# Antibody mutations against a stress-response A/B barrel protein

The target is a stress-response A/B barrel domain-containing protein from Gammaproteobacteria, possibly a single domain of it: MIRHILLIAFKPDTKPARIDAVRTAFLAIPHQVSGVTAVEWGENDSPEGRDDGFTHTVLMTFADEAARQRYLPHPDHDALKAIFRPVLARIIVLDYTLQAGDAVTV

The starting antibody Fv is: VH: QVQLVQSGAEVKKPGASVKVSCKASGYTFTDFDMHWVRQAPGQGLEWMGYIYPKSGDTKYNEKFKGKATMTSDTSASTAYMELSSLRSDDTAVYYCARPASPRRFFFDYWGQGTTVTVSS VL: DIVMTQSPSTLSASVGDRVTITCKASQSIKSYLAWYQQKPGKAPKLLISDANKLQSGVPSRFSGSGSGTEFTLTISSLQPDDFATYFCQQEYYEPLTFGQGTKLEIK

In silico complex, binder last:
Amino acid sequence: MIRHILLIAFKPDTKPARIDAVRTAFLAIPHQVSGVTAVEWGENDSPEGRDDGFTHTVLMTFADEAARQRYLPHPDHDALKAIFRPVLARIIVLDYTLQAGDAVTV
Amino acid sequence: QVQLVQSGAEVKKPGASVKVSCKASGYTFTDFDMHWVRQAPGQGLEWMGYIYPKSGDTKYNEKFKGKATMTSDTSASTAYMELSSLRSDDTAVYYCARPASPRRFFFDYWGQGTTVTVSS
Amino acid sequence: DIVMTQSPSTLSASVGDRVTITCKASQSIKSYLAWYQQKPGKAPKLLISDANKLQSGVPSRFSGSGSGTEFTLTISSLQPDDFATYFCQQEYYEPLTFGQGTKLEIK
């Protein structure tokens, strides 16, 4: 199981309709790409002042490496980028493979 | 206190130009867009566009491209809007307005308005 | 461009009346709607953001509701100070657009 984490800063003048289009495109991916099992969208509400100006986050989960390899060149990923890149100021992408013992649920 | 103070009323002939100023105080001028809004006599409000003073970037309502030019002087905390090739239907009150926050587009601070009258 | 259509264009009412002003968007703007009050010779004053969020210093007799394409501004008990023109404005799409205004006449 692979986590794909995006920290997003939109251009300051981006209108809500464009941000919502990006959100909708991300949330559609699990229905379009086999093995993408979850997508979460969040607007940053951290009170700590340590967010470096990032405004939004996306957390995507791949079932396995094969799912990630299907997603990267996928036409629906390309369509998402066409909506996303014109309004993007900065992005950080962090991936990790979840290992046994690296998660705790209470 | 946030204040937006505009230059005084102007009377112009058709074909002339006018430059309206909007001096900002009480906040960091470069952190917010400055928007311009037109109101013709007895009419509603029309959004004209904005300038972002930090970068100088502008966005115009397509209706006003080629009519309006928006600039700013960050050292004077002042935004400007120039109207060119004035016609009688450019007669209106012109407001500068600041959004409530840097990423929002509704306006809690407005200048007092500048009346531009174009008559032959 | 998103057309914002207000109704009525003019509204006459008495002090103490409950009045409603309607704003209709040509497409969904979700809740990205603001209301302004404008008195003659003055700049607009922001009353409500996000369709229903009352701004600081605005009397509680003002309220907003709606989402999507249809919105209302309500004044629960009209006061003499409420004689003005009211505008809605959307911030969901570019360009930003205003309704044509509703003139509220007292008496």

The site on the target runs from a loop holding Pro12, Asp13 and Lys15 into a helix holding Pro16, Ala17, Arg18 and Asp20, with Thr55 on a nearby strand. Antibody residues are marked HC for heavy chain or LC for light chain, and unmarked residues are the target's. Numbering is sequential along each chain and follows no antibody scheme. All structures and outcomes here are computed, and none is measured in an experiment.

## HC Y50F + HC F105Y

What happens when the starting design loses a hydroxyl in CDR-H2 and gains one in CDR-H3?

Prediction: The candidate ranks far worse. In the starting design, HC Tyr50 hydrogen-bonds to Asp13, and HC Phe105 rests against Asp13 and Lys15. Phenylalanine cannot supply that hydrogen bond, but the candidate has no reliable modelled placement, and this pairing cannot separate the effects of the two mutations.

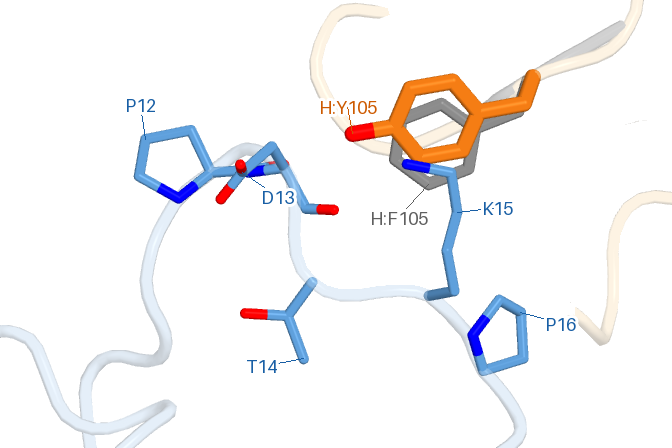
HC F105Y is laid onto the earlier design's pose beside target Pro12 through Pro16, with the old side chain gray, the new one orange and target residues blue. Here and below, any dashes link polar atoms that lie close in one sampled model; some don't hold up in repeat predictions, and the text doesn't count them.

## LC Y92F

Can phenylalanine stand in for tyrosine in CDR-L3?

Prediction: It underperforms the start by a wide margin in silico. LC Tyr92 lies against Pro16, Ala17 and Asp20, shares a backbone hydrogen bond with Ala17 and hydrogen-bonds to Asp20. The new complex is too uncertain to interpret, but only the hydroxyl is removed, which suggests that the bond to Asp20 matters.

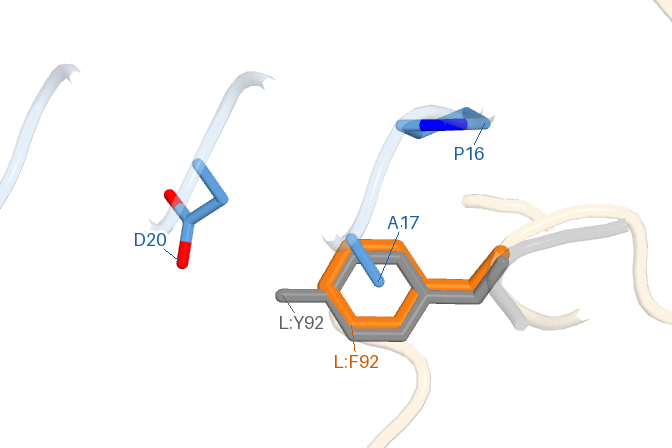
LC Y92F is shown with target Pro16, Ala17 and Asp20.

## HC F105L

How does leucine fare in place of this CDR-H3 ring?

Prediction: Leucine ranks far worse than the start. It is still hydrophobic, but lacks the broad, flat face that HC Phe105 presents to Asp13 and Lys15. Shape may therefore matter here, although no dependable pose is available to confirm it.

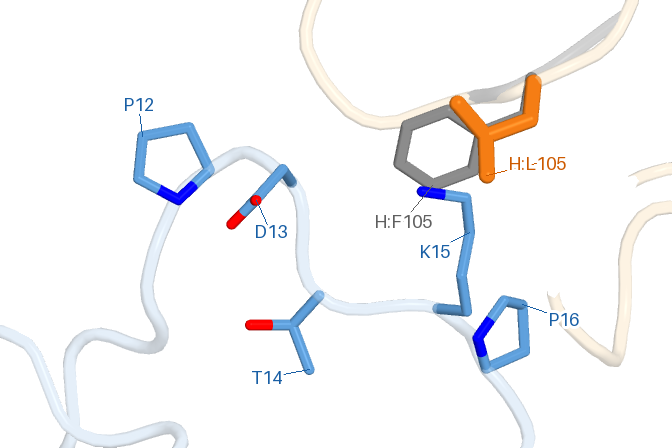
HC F105L is overlaid on the earlier design's pose, with target Pro12 through Pro16.

## LC Y92V

What does a small, branched side chain do at LC position 92?

Prediction: This candidate also ranks far worse, so the start remains the best design so far. Its position on the target is unresolved. Valine has no hydroxyl for Asp20 and probably cannot cover Pro16, Ala17 and Asp20 as tyrosine does.

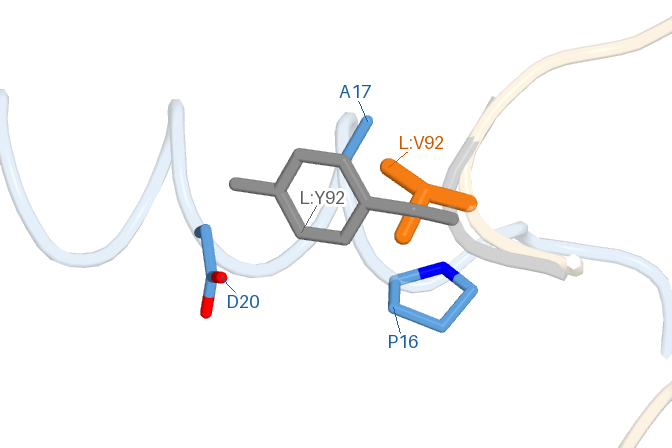
LC Y92V is placed on the earlier design's pose near target Pro16, Ala17 and Asp20.

## HC P99R

What follows from replacing proline with arginine at the base of CDR-H3?

Prediction: Arginine outperforms the start in silico and is carried forward. HC Pro99 has no consistent contact with the target, whereas HC Arg99 hydrogen-bonds to the backbone of Pro12. Meanwhile, HC Arg103 loses its hydrogen bond to the backbone of Phe10. A long hydrogen-bond donor that reaches the target loop appears to be worth that trade.

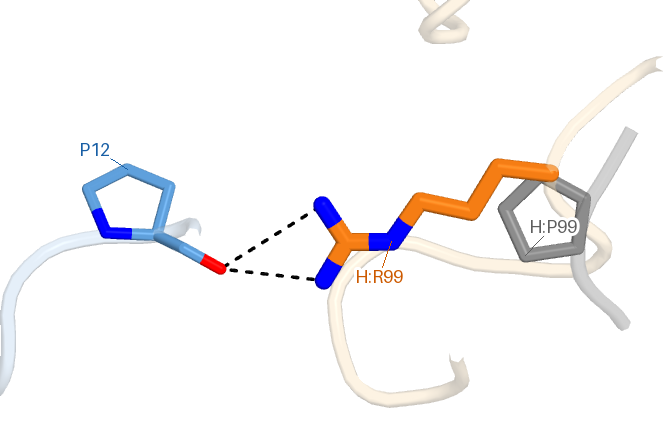
HC P99R is shown beside target Pro12.

## HC K59H

Can histidine take the place of lysine in CDR-H2?

Prediction: The mutation ranks worse than the best design so far. HC Lys59 forms a salt bridge with Asp13, which the shorter, mostly neutral histidine only grazes. HC Tyr50 also loses its hydrogen bond to Asp13, and HC Phe105 its packing against Pro16. The lysine's reach and charge may help hold the whole loop in place.

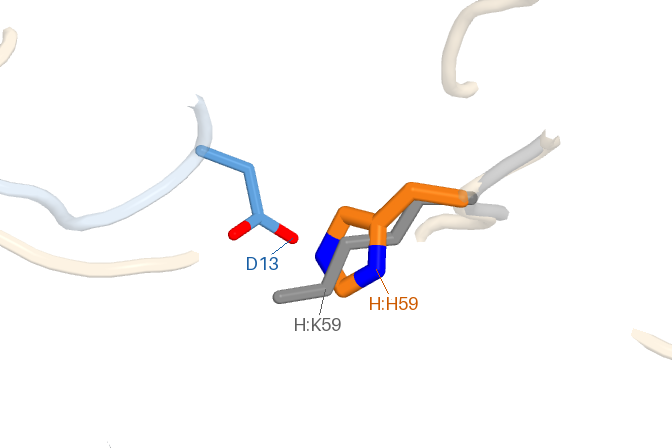
HC K59H is shown beside target Asp13.

## HC F105Y

How does tyrosine at HC position 105 fare as a single mutation?

Prediction: It underperforms heavily in silico. In the best design so far, HC Phe105 fits against Asp13, Thr14, Lys15 and Pro16, while with tyrosine no trustworthy arrangement emerges. The added hydroxyl alone is enough to cause the drop, perhaps because it crowds the loop or is buried without a partner.

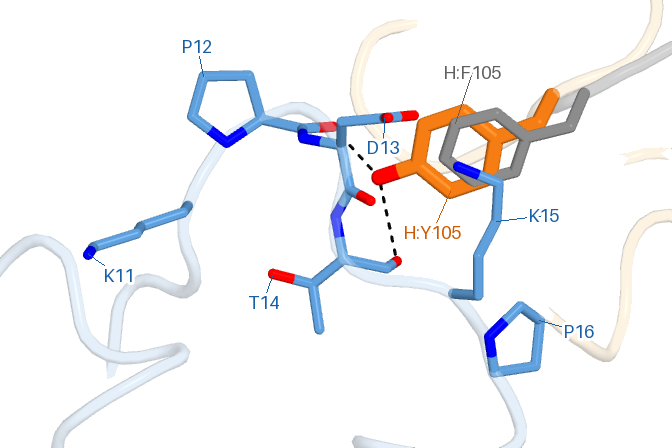
HC F105Y appears with target Lys11 through Pro16.

## HC R99N + HC F105Y

What if that tyrosine comes with asparagine at HC position 99?

Prediction: The pair ranks far worse than the best design so far. Asparagine may be too short for the bond that HC Arg99 makes to the Pro12 backbone, though the new contacts cannot be read reliably. Since HC F105Y causes a large drop alone, the result says little about asparagine.

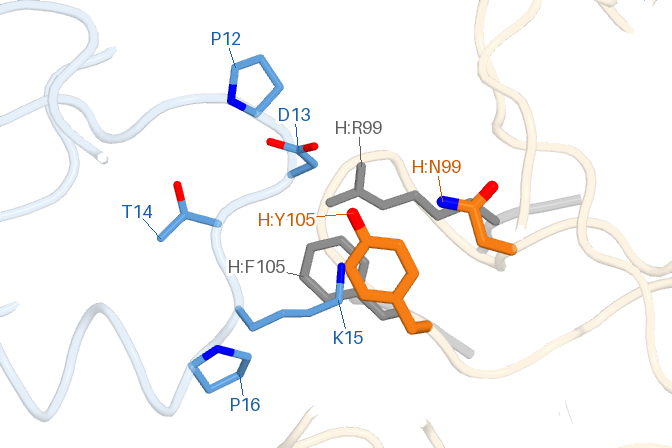
HC R99N + HC F105Y appears with target Pro12 through Pro16.

## HC F105Y + LC Y32N

What if it comes with asparagine in CDR-L1 instead?

Prediction: Again the candidate ranks far worse. LC Tyr32 and HC Phe105 both lie against Pro16 in the best design so far, and aromatic faces generally suit a proline ring. Asparagine gives up one such face, but with no settled pose and HC F105Y present, its own cost is unknown.

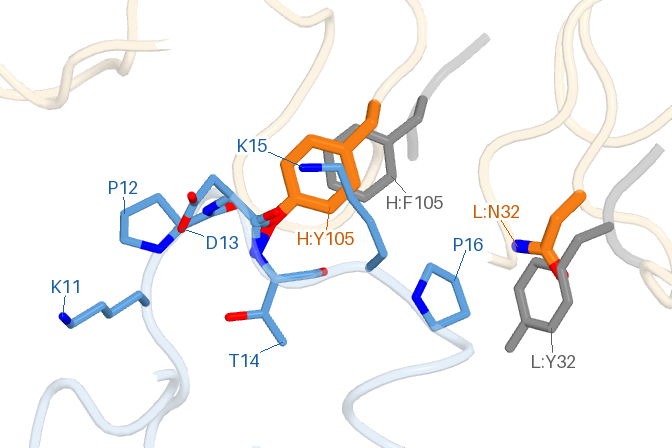
HC F105Y + LC Y32N is drawn with target Lys11 through Pro16.

## HC F105S + LC Y32E

Can serine and glutamate replace these same two rings?

Prediction: In silico, the combination underperforms by a large margin, leaving the HC P99R design in the lead. A small polar residue and an acid probably make poor substitutes for the aromatic surface around Pro16. The modelled complex is uncertain, and neither mutation can be singled out.

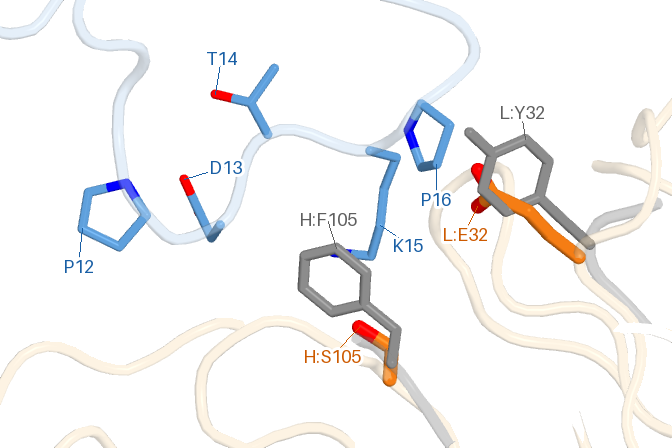
HC F105S + LC Y32E is laid onto the earlier design's pose, with target Pro12 through Pro16.

## HC Y50N + LC L96D

What do asparagine in CDR-H2 and aspartate in CDR-L3 do together?

Prediction: They rank better, and both join HC P99R in the best design so far. HC Asn50 keeps the hydrogen bond to Asp13, without the packing that tyrosine supplies. Where LC Leu96 simply rests against Lys15, LC Asp96 forms a salt bridge with it.

The neighbours shift too. HC Lys59 gains a hydrogen bond to the Asp13 backbone, and LC Glu94 loses its salt bridge with Lys15. HC Arg99 gives up its bond to Pro12 and sits near the like charge of Lys15. Pairing LC Asp96 with Lys15 is a plausible source of the gain, but neither mutation is tested alone.

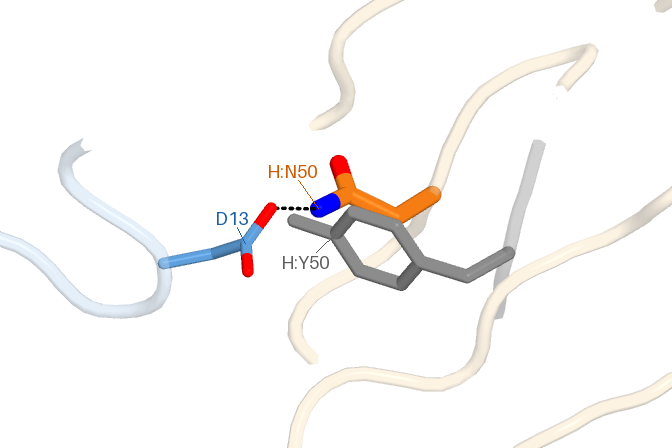
HC Y50N is shown with target Asp13.

## LC Y92M

How does flexible methionine compare with tyrosine at LC position 92?

Prediction: Methionine ranks worse than the best design so far. It keeps the backbone hydrogen bond and packing with Ala17, but no longer packs against Pro16 or Asp20 and makes no hydrogen bond to Asp20. Holding Ala17 alone seems a poor exchange for tyrosine's wider coverage of the helix.

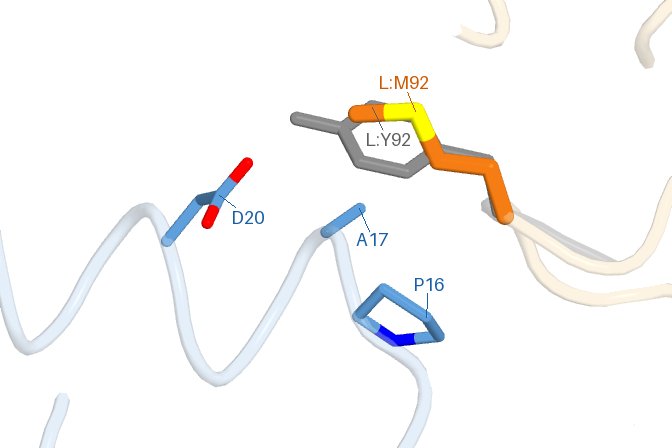
LC Y92M is drawn with target Pro16, Ala17 and Asp20.

## HC R99E + HC F105Q

What happens when CDR-H3 takes a charge reversal and trades a ring for an amide?

Prediction: The result ranks far worse. In the best design so far, HC Arg99 forms a salt bridge with Asp13, whereas glutamate finds no lasting contact. HC Gln105 hydrogen-bonds to Lys15 in place of phenylalanine's packing on Pro16, and HC Asn50 loses its bond to Asp13. Reduced contact with Asp13 and Pro16 may explain the drop, though each mutation's share is unknown.

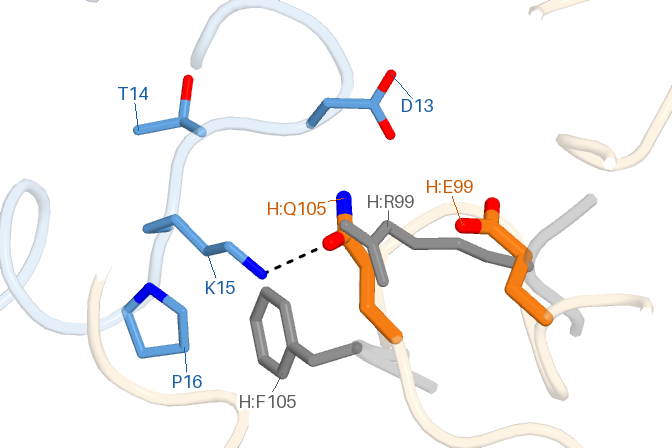
HC R99E + HC F105Q appears with target Asp13 through Pro16.

## HC D33N

What is the effect of turning a CDR-H1 acid into its neutral amide?

Prediction: The candidate ranks about level with the best design so far and is not kept. HC Asp33 sits near the like charge of Asp13, while asparagine hydrogen-bonds to that residue and packs against it. However, HC Lys59 loses its salt bridge and backbone hydrogen bond with Asp13, so the gains and losses may cancel.

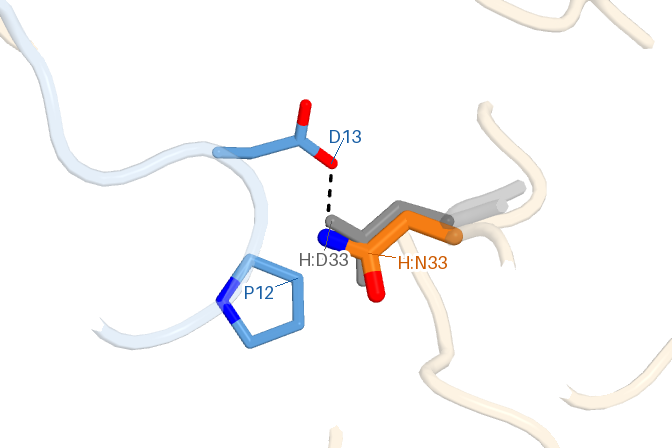
HC D33N is shown with target Pro12 and Asp13.

## LC Y92F in the current design

How does phenylalanine fare now that HC Asn50, HC Arg99 and LC Asp96 are present?

Prediction: It underperforms in silico, though less sharply than in the starting design. The ring still covers Pro16, Ala17 and Asp20, and the backbone bond to Ala17 remains. Only the hydrogen bond to Asp20 disappears, which supports a specific role for the tyrosine hydroxyl.

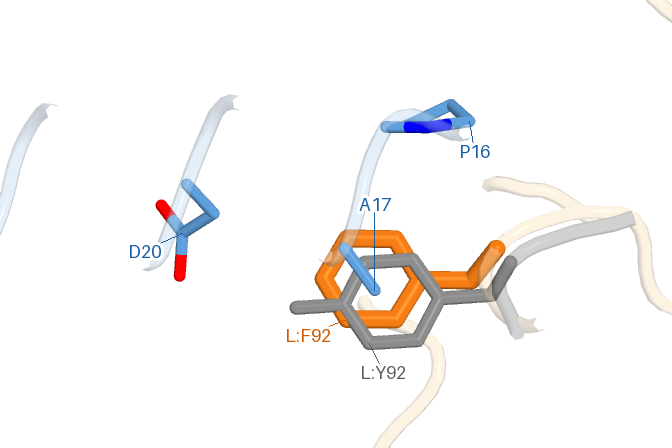
LC Y92F appears beside target Pro16, Ala17 and Asp20.

## LC E91G

What happens when a CDR-L3 glutamate becomes glycine?

Prediction: Glycine outperforms the best design so far in silico and is kept. Either residue only brushes Lys15 and Pro16, and HC Phe105 loses its packing against Pro16, so the contacts do not explain the gain. Removing a charge near other CDR-L3 acids, or freeing the backbone, might help.

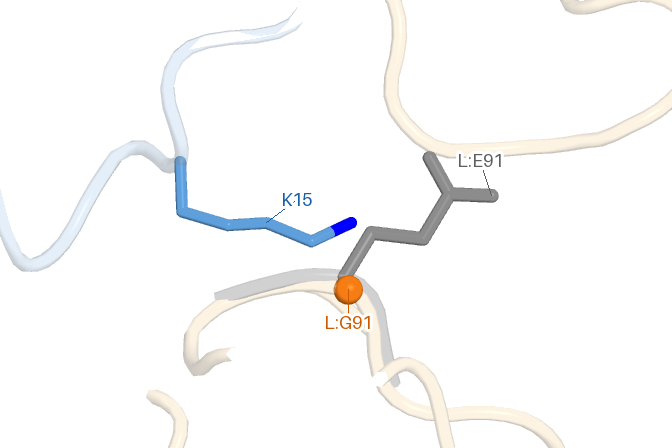
LC E91G is shown with target Lys15.

## The resulting design

The best design overall carries HC Y50N + HC P99R + LC E91G + LC L96D. It ranks far better than the start, and its interface is predicted with confidence.

Its sequence is: VH: QVQLVQSGAEVKKPGASVKVSCKASGYTFTDFDMHWVRQAPGQGLEWMGNIYPKSGDTKYNEKFKGKATMTSDTSASTAYMELSSLRSDDTAVYYCARRASPRRFFFDYWGQGTTVTVSS VL: DIVMTQSPSTLSASVGDRVTITCKASQSIKSYLAWYQQKPGKAPKLLISDANKLQSGVPSRFSGSGSGTEFTLTISSLQPDDFATYFCQQGYYEPDTFGQGTKLEIK

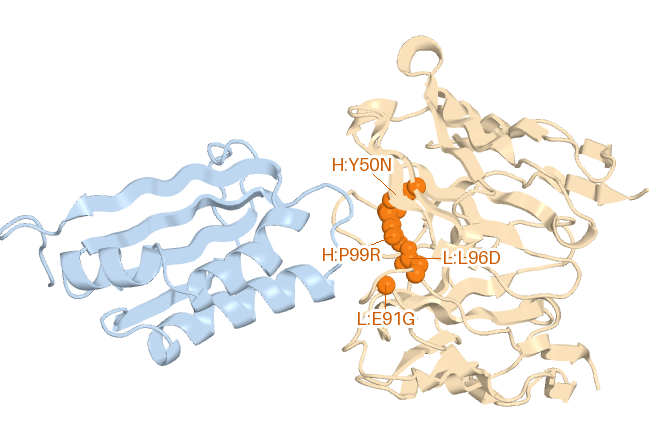
The whole final complex shows the target in pale blue and the antibody in pale orange, with side chains that differ from the start as orange spheres.

## What does this target want from a binder?

At the target loop, the predictions favor complementary charges and hydrogen-bond donors. HC Lys59 and HC Arg99 form salt bridges with Asp13, HC Asn50 hydrogen-bonds to it, and LC Asp96 pairs with Lys15. Nearby, HC Tyr52 rests on Pro12 and HC Arg103 on Thr55.

At the helix, they favor aromatic surfaces with charged partners alongside. LC position 92 does best with tyrosine, whose ring covers the helix and whose hydroxyl reaches Asp20. LC Tyr32 and LC Tyr93 meet Pro16 and Ala17, while LC Lys30 pairs with Asp20 and LC Glu94 with Arg18. Glycine is preferred to glutamate at LC position 91.

The predictions argue against replacing LC Tyr92, putting histidine at HC position 59 or exchanging HC Phe105, even for tyrosine or leucine. That phenylalanine no longer packs against Pro16 in the final model, yet every candidate that replaces it ranks far worse.